# Fitting a minibinder to a DUF3718 domain-containing protein

The binder covers a mostly helical surface of a DUF3718 domain-containing protein from Paraglaciecola. Here, nonpolar isoleucine, leucine and phenylalanine side chains lie among positive, negative and uncharged polar groups.

Target sequence: MKKIIIGSIITAGILLTGSAQAKYIDKNTEANLVKICEAIKSNSRIRLNLAIEDSGITAKAVSKGLVCNGYDPVTFAIINKAQNTAKFMARKGNVDYEALLAKL

Starting binder, 68 residues: SEFERLQEKFAKLVLDKYDRIKKYLGEDKADSLYASVLKAKSEDDLNKVAEKYTEYMEIVEEKEEAEQ

Every structure and verdict here comes from computed predictions of the interface, not from measurements.

At the start, binder helix 1 lies against target Ile46, Arg47, Leu50, Glu53 and Asp54. Binder helix 3 runs across target Ser44 through Arg47 and reaches Phe88, Arg91 and Lys92. All mutations are in the binder, and each design is made from, and compared with, the best design so far.

## Leucine 46 to valine, threonine 54 to lysine

What do a shorter nonpolar side chain and an added positive charge do?

Prediction: The design is far inferior by the score. Binder Leu46 and Thr54 originally rest against target Ile46 and Phe88, respectively, but the variant cannot be placed reliably. Lost packing or repulsion from nearby basic target residues could contribute.

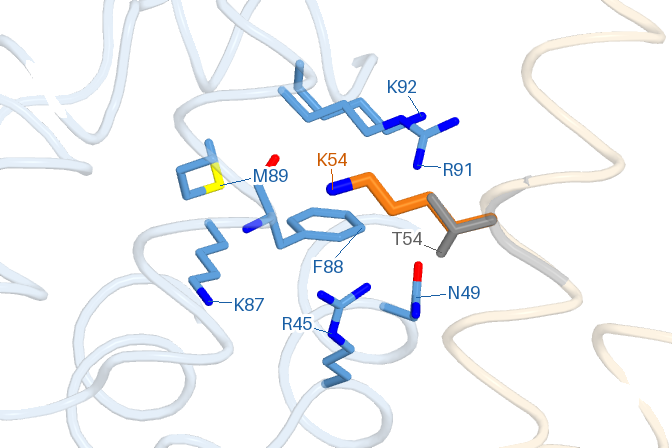
Threonine 54 to lysine, overlaid on the earlier pose, with the old side chain gray, the new one orange and target residues, including Arg45, Asn49 and Phe88, blue. In every panel, a dashed line is a polar contact in that particular model; the text counts only contacts that most of the models share.

## Leucine 6 to valine, glutamate 58 to tyrosine

How does trimming a leucine while swapping an acid for a ring turn out?

Prediction: This design is expected to bind more weakly. Beforehand, binder Leu6 touches target Arg47, and binder Glu58 forms salt bridges, pairings of opposite charges, with target Arg91 and Lys92. The new arrangement is uncertain, and either mutation could be responsible.

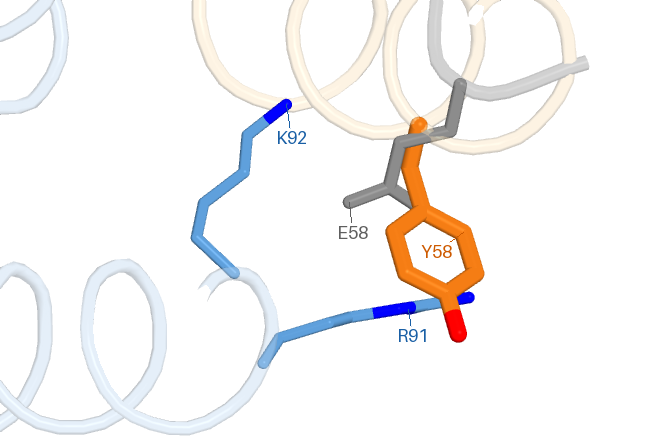
Glutamate 58 to tyrosine, beside target Arg91 and Lys92.

## Glutamate 43 to tyrosine

What happens when tyrosine replaces this acid?

Prediction: Modelled binding is much weaker. Binder Glu43 hydrogen-bonds to target Ser44 and pairs with target Arg47, whereas the variant has no dependable placement. A bulky, neutral ring probably cannot reproduce the acid's fit.

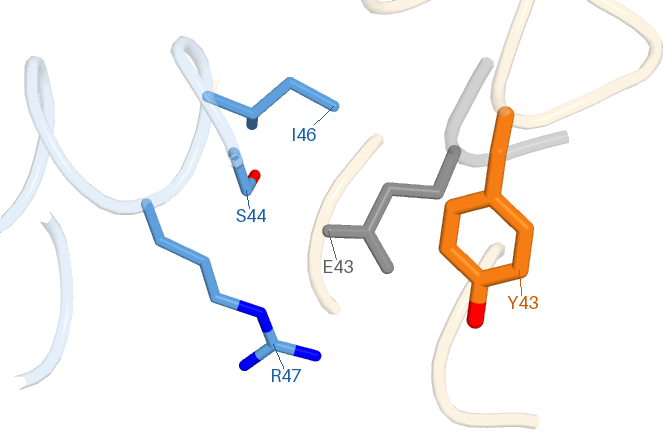
Glutamate 43 to tyrosine, with target Ser44, Ile46 and Arg47.

## Glutamate 2 to lysine, phenylalanine 10 to leucine, glutamate 51 to aspartate

How does a charge reversal combine with two smaller side chains?

Prediction: By the score, the result is far inferior. Originally, binder Glu2 pairs with target Arg47, binder Phe10 meets target Ile46, and binder Glu51 lies against target Arg45. No trustworthy complex emerges afterward. Repulsion at Arg47 is plausible, but the mutations cannot be separated.

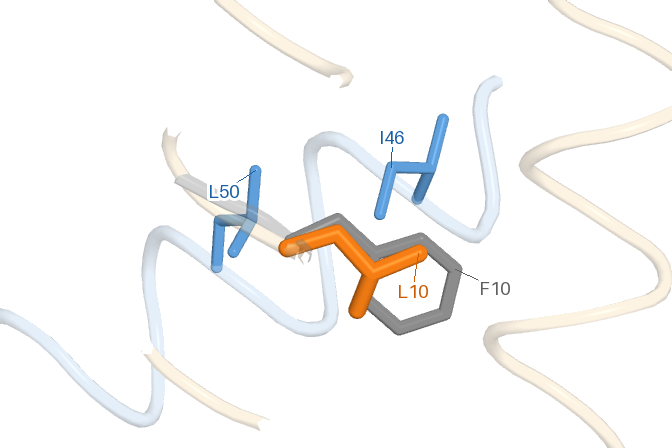
Phenylalanine 10 to leucine, near target Ile46 and Leu50.

## Threonine 54 to serine, glutamate 58 to aspartate

What if both side chains shrink but keep their functional groups?

Prediction: The design scores about the same and is not kept. Binder Ser54 hydrogen-bonds to target Asn49 in place of threonine's contact with target Phe88, and binder Tyr53 settles against that asparagine. Binder Asp58 keeps the bridge to target Lys92 but loses Arg91. Gains may offset losses.

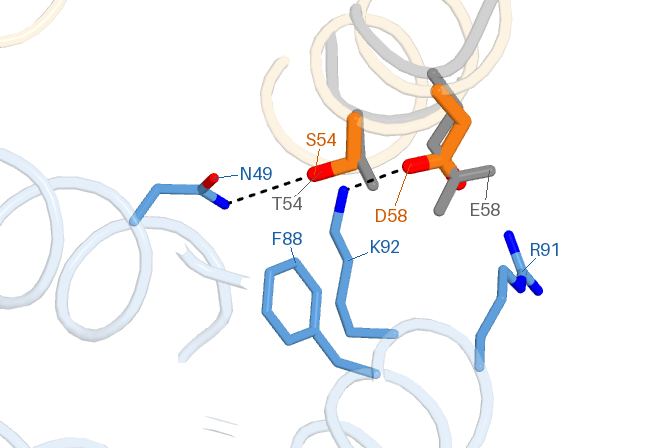
Threonine 54 to serine and glutamate 58 to aspartate, with target Asn49, Phe88, Arg91 and Lys92.

## Glutamate 58 to lysine

What follows from reversing this charge alone?

Prediction: The variant is predicted to bind far more weakly. Its position on the target is unresolved, but lysine probably repels target Arg91 and Lys92, which attract the original glutamate.

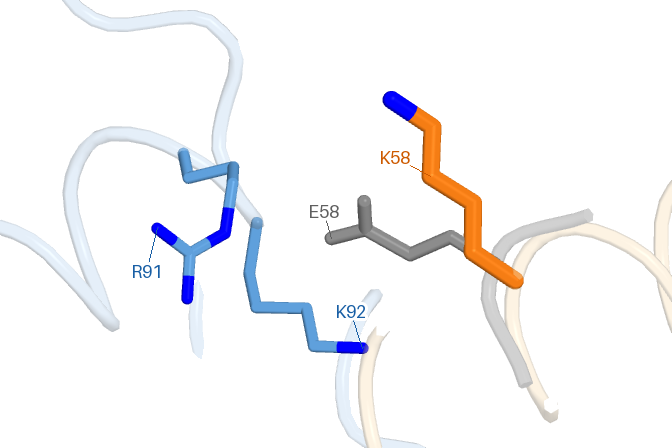
Glutamate 58 to lysine, beside target Arg91 and Lys92.

## Glutamate 2 to aspartate, tyrosine 53 to phenylalanine

Do a shorter acid and a missing hydroxyl matter?

Prediction: The pair is inferior by the score. Binder Asp2 still bridges to target Arg47 but no longer packs against it. Binder Tyr53 grazes target Asn49 and Glu53, while phenylalanine makes no lasting contact. Either loss might matter.

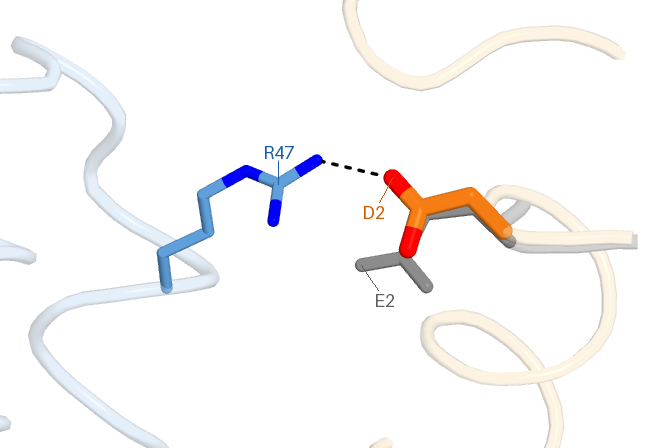
Glutamate 2 to aspartate, with target Arg47.

## Lysine 9 to leucine, glutamate 51 to lysine

What comes of removing one lysine and adding another?

Prediction: Expected binding is essentially unchanged, so the starting design stays. Binder Leu9 keeps lysine's contact with target Leu50 but loses the bridge to target Asp54. Binder Lys51 still lies against target Arg45, despite their like charges. Binder Tyr53 gains contact with target Asn49, while binder Leu46 and Glu58 part from target Ile46 and Lys92, respectively. These contacts do not readily explain the tie.

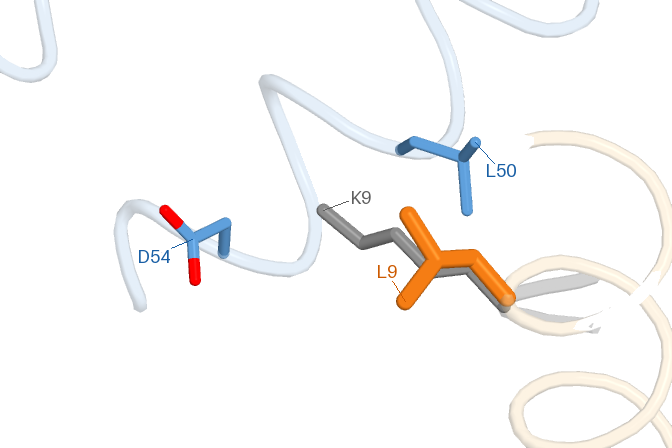
Lysine 9 to leucine, near target Leu50 and Asp54.

## Aspartate 16 to lysine, serine 32 to alanine

How do a charge reversal in helix 1 and an alanine in helix 2 fare?

Prediction: This design is predicted to bind more tightly and becomes the best design so far. Neither original residue contacts the target steadily, nor does Ala32. Binder Lys16 now brushes target Glu53, and binder Tyr53 meets target Asn49. Better charge matching or alanine's preference for helices may help.

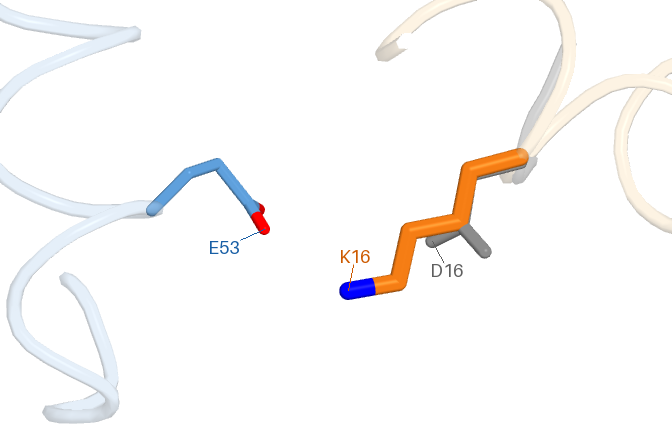
Aspartate 16 to lysine, beside target Glu53.

## Alanine 30 to proline

What does proline do in helix 2?

Prediction: The design is far superior by the score, and the mutation is carried forward. Neither residue has a persistent target contact, so contacts do not explain the gain. Proline restricts the backbone and might favor a binder shape that suits the site.

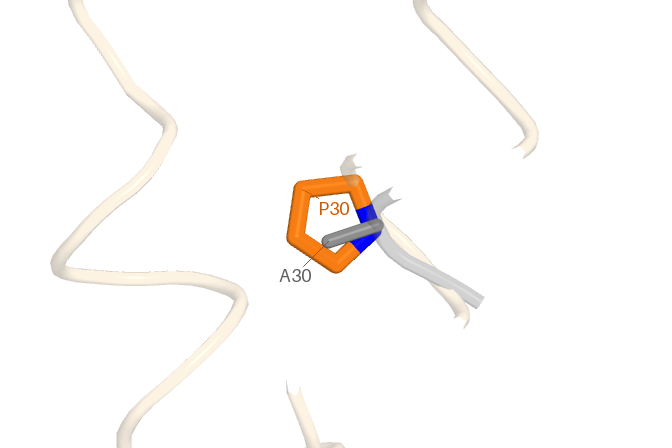
Alanine 30 to proline, with no target residue near enough to draw.

## Lysine 17 to arginine, glutamate 43 to aspartate

What if the charges stay and the shapes change?

Prediction: Computed binding is far weaker. Binder Lys17 and Glu43 pair with target Glu53 and Arg47, respectively, and Glu43 also hydrogen-bonds to target Ser44. The variant has no reliable placement, suggesting that geometry matters at one or both positions.

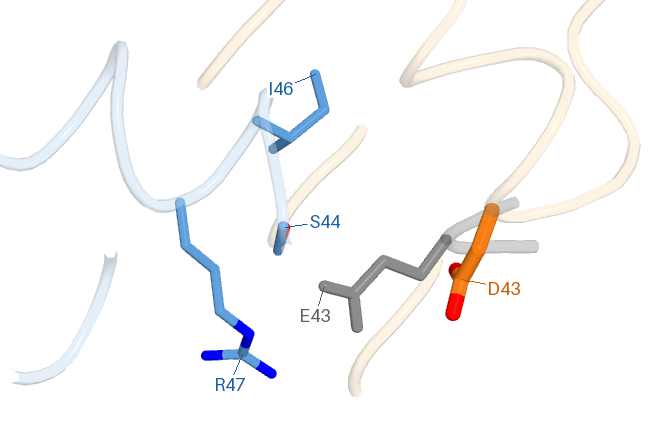
Glutamate 43 to aspartate, with target Ser44, Ile46 and Arg47.

## Tyrosine 56 to phenylalanine, glutamate 58 to aspartate

How does helix 3 respond to these two trims?

Prediction: The design is about level by the score and is set aside. Neither ring at binder position 56 engages the target steadily. Binder Glu58 currently bridges to target Arg91, and aspartate reaches Arg91 and Lys92. Charge seems to matter more than length here.

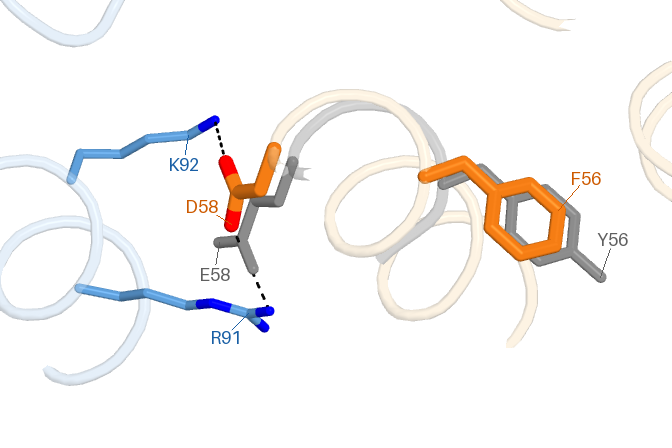
Tyrosine 56 to phenylalanine and glutamate 58 to aspartate, with target Arg91 and Lys92.

## Lysine 9 to leucine, leucine 13 to histidine, threonine 54 to phenylalanine

What results from removing a charge and introducing two rings?

Prediction: The design is expected to bind much more weakly. Binder Leu9 loses the bridge to target Asp54, to which binder His13 now hydrogen-bonds while retaining leucine's packing. Binder Phe54 keeps contact with target Phe88 and trades a hydrogen bond to target Asn49 for packing there and at Arg45.

Binder Tyr53 gains a hydrogen bond to target Glu53, but binder Lys16 and Lys17 lose their bridges to it, and binder Asn47 loses its bond to target Ser44. The polar losses may outweigh the additions.

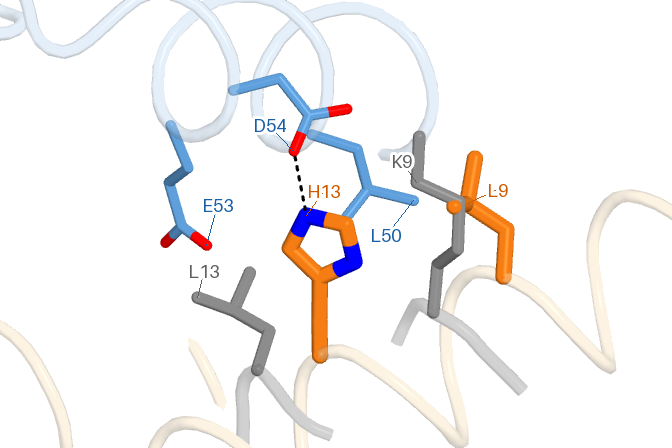
Lysine 9 to leucine and leucine 13 to histidine, with target Leu50, Glu53 and Asp54.

## Leucine 13 to lysine

How does a positive charge suit this position?

Prediction: The score marks this design as far inferior. Binder Leu13 lies against target Leu50 and Glu53. Lysine gains a bridge to Glu53 but leaves Leu50, while binder Lys16 and Lys17 lose their bridges and binder Ala50 parts from target Arg45. The new lysine may simply displace its neighbors from a shared partner, at the cost of packing.

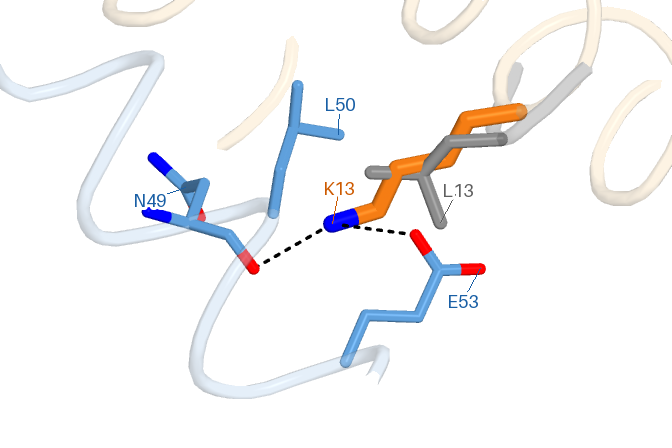
Leucine 13 to lysine, near target Asn49, Leu50 and Glu53.

## Phenylalanine 10 to tyrosine, glutamate 51 to lysine

What is the effect of an added hydroxyl and a reversed charge?

Prediction: Much weaker binding is predicted. Binder Tyr10 keeps phenylalanine's contact with target Ile46, adds target Leu50 and Asn49, and hydrogen-bonds to the latter. Binder position 51 still touches target Arg45. These contacts do not explain the drop. Burying the hydroxyl may be costly, though the earlier tolerance of Lys51 comes from a different background.

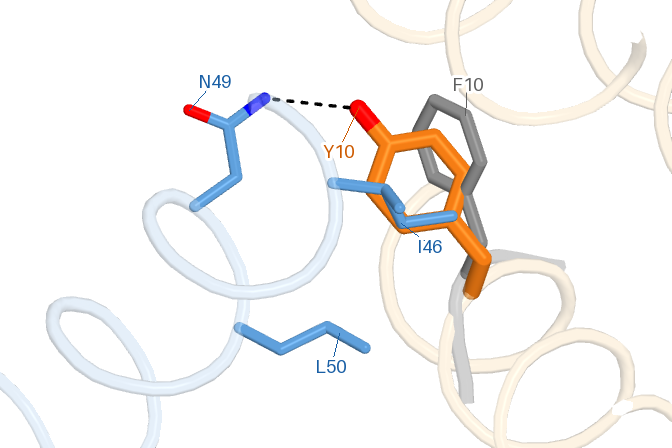
Phenylalanine 10 to tyrosine, with target Ile46, Asn49 and Leu50.

## Aspartate 31 to asparagine, valine 49 to leucine, glutamate 65 to alanine

What happens with two fewer acids and a larger nonpolar side chain?

Prediction: The design is superior by the score, and all three mutations are kept. None of these positions holds a target contact before or after. Binder Leu46 gains packing against target Ile46 as binder Asn47 loses it, and binder Glu51 stops packing against target Arg45. The cause of the gain is unclear.

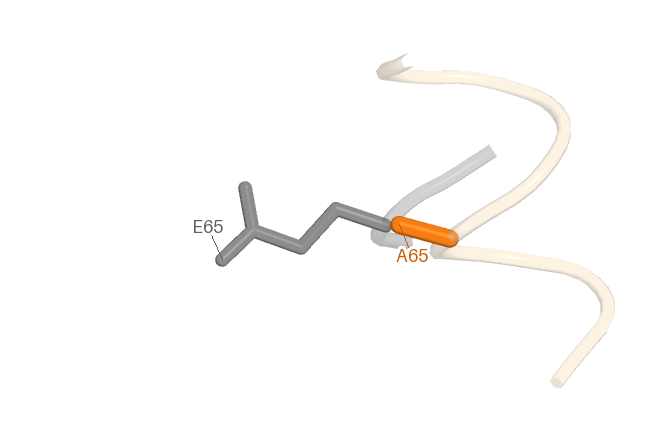
Glutamate 65 to alanine, with no target residue within drawing range.

## Lysine 17 to histidine, leucine 46 to methionine, glutamate 51 to glutamine

How do fewer charges and a more flexible side chain play out?

Prediction: This variant is modelled to bind far more weakly. Binder His17 only skims target Glu53, where lysine forms a bridge, and binder Met46 loosens the contact with target Ile46. Binder Gln51 touches and hydrogen-bonds to target Arg45 but lacks glutamate's bridges to Arg45 and Arg91. Binder Lys16 gains packing at target Glu53, while binder Glu2 loses it at target Arg47. Lost charge pairing plausibly contributes.

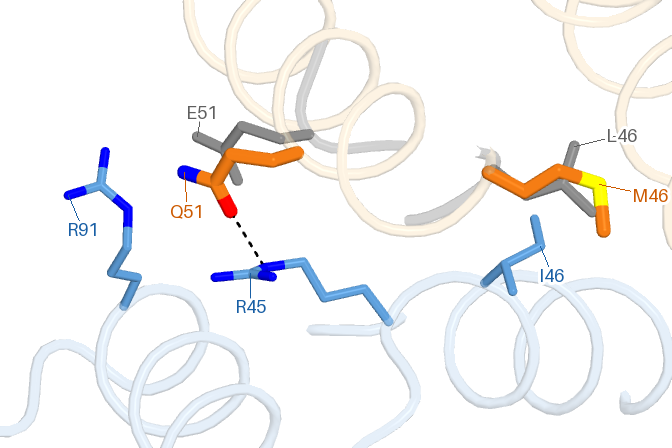
Leucine 46 to methionine and glutamate 51 to glutamine, with target Arg45, Ile46 and Arg91.

## Asparagine 47 to isoleucine

What if this amide becomes a hydrocarbon?

Prediction: The result is far inferior by the score. Binder Asn47 hydrogen-bonds to target Ser44 and the backbone of target Arg45 and Ile46. Isoleucine's side chain cannot make such bonds, which probably explains why no convincing complex appears.

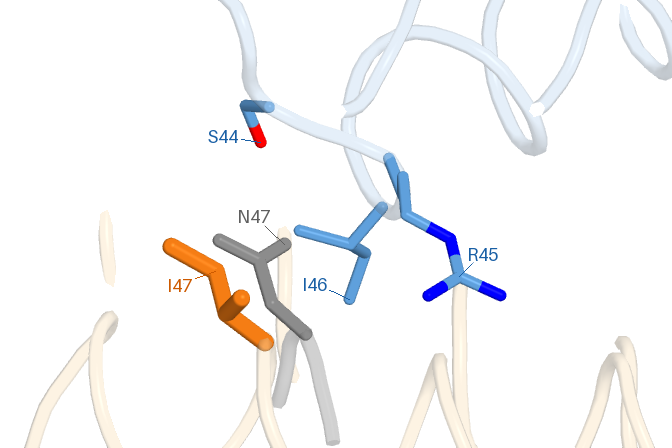
Asparagine 47 to isoleucine, beside target Ser44, Arg45 and Ile46.

## Lysine 52 to isoleucine

What if this charged side chain becomes a hydrocarbon?

Prediction: The design is predicted to bind more tightly, and the mutation is kept. Neither residue stays in touch with the target, although binder Asn47 gains packing against target Ser44. The benefit is presumably indirect.

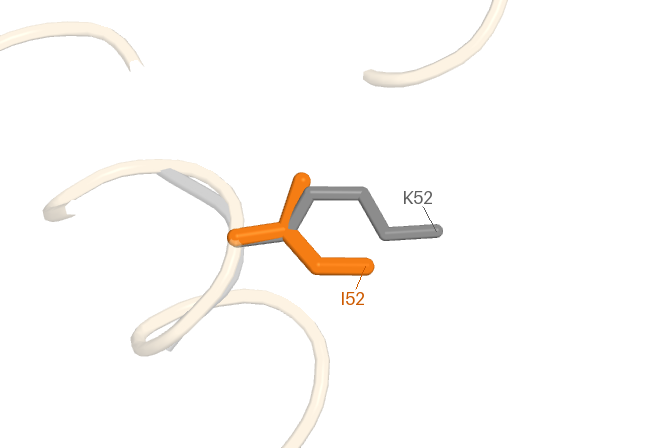
Lysine 52 to isoleucine, with no target residue close enough to show.

## The resulting binder and its target

The overall best design is far superior to the start by the score. It carries aspartate 16 to lysine, alanine 30 to proline, aspartate 31 to asparagine, serine 32 to alanine, valine 49 to leucine, lysine 52 to isoleucine and glutamate 65 to alanine.

Final sequence: SEFERLQEKFAKLVLKKYDRIKKYLGEDKPNALYASVLKAKSEDDLNKLAEIYTEYMEIVEEKEAAEQ

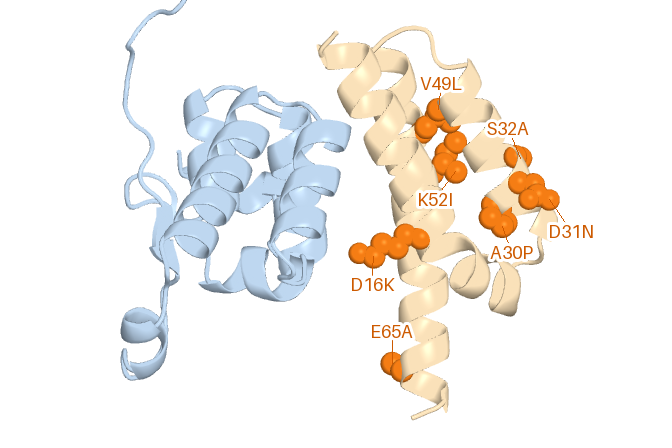
The whole final complex, with the target pale blue, the binder pale orange and side chains that differ from the start as orange spheres.

In this confidently modelled interface, the predictions favor nonpolar binder residues, Phe10, Leu13, Leu46 and Ala50, over target Ile46 and Leu50. Beside them, binder Asn47 supplies an amide for target Ser44 and the adjoining backbone, and binder Glu43 an acid for target Ser44 and Arg47. A small hydroxyl-bearing residue at binder position 54 appears to suit the area around target Asn49 and Phe88.

Complementary charges surround this center. Binder Lys16 and Lys17 face target Glu53, and binder acids at 2, 51 and 58 face target Arg47, Arg45, Arg91 and Lys92. Binder Lys9 pairs with target Asp54, although one design replaces it and Glu51 without a net penalty.

Single mutations argue most clearly against lysine at binder positions 13 or 58, tyrosine at 43 and isoleucine at 47, and extra contacts alone do not ensure a better score. The predictions favor preserving the central contacts while adjusting the interface edge and the supporting helices, as with proline at binder position 30.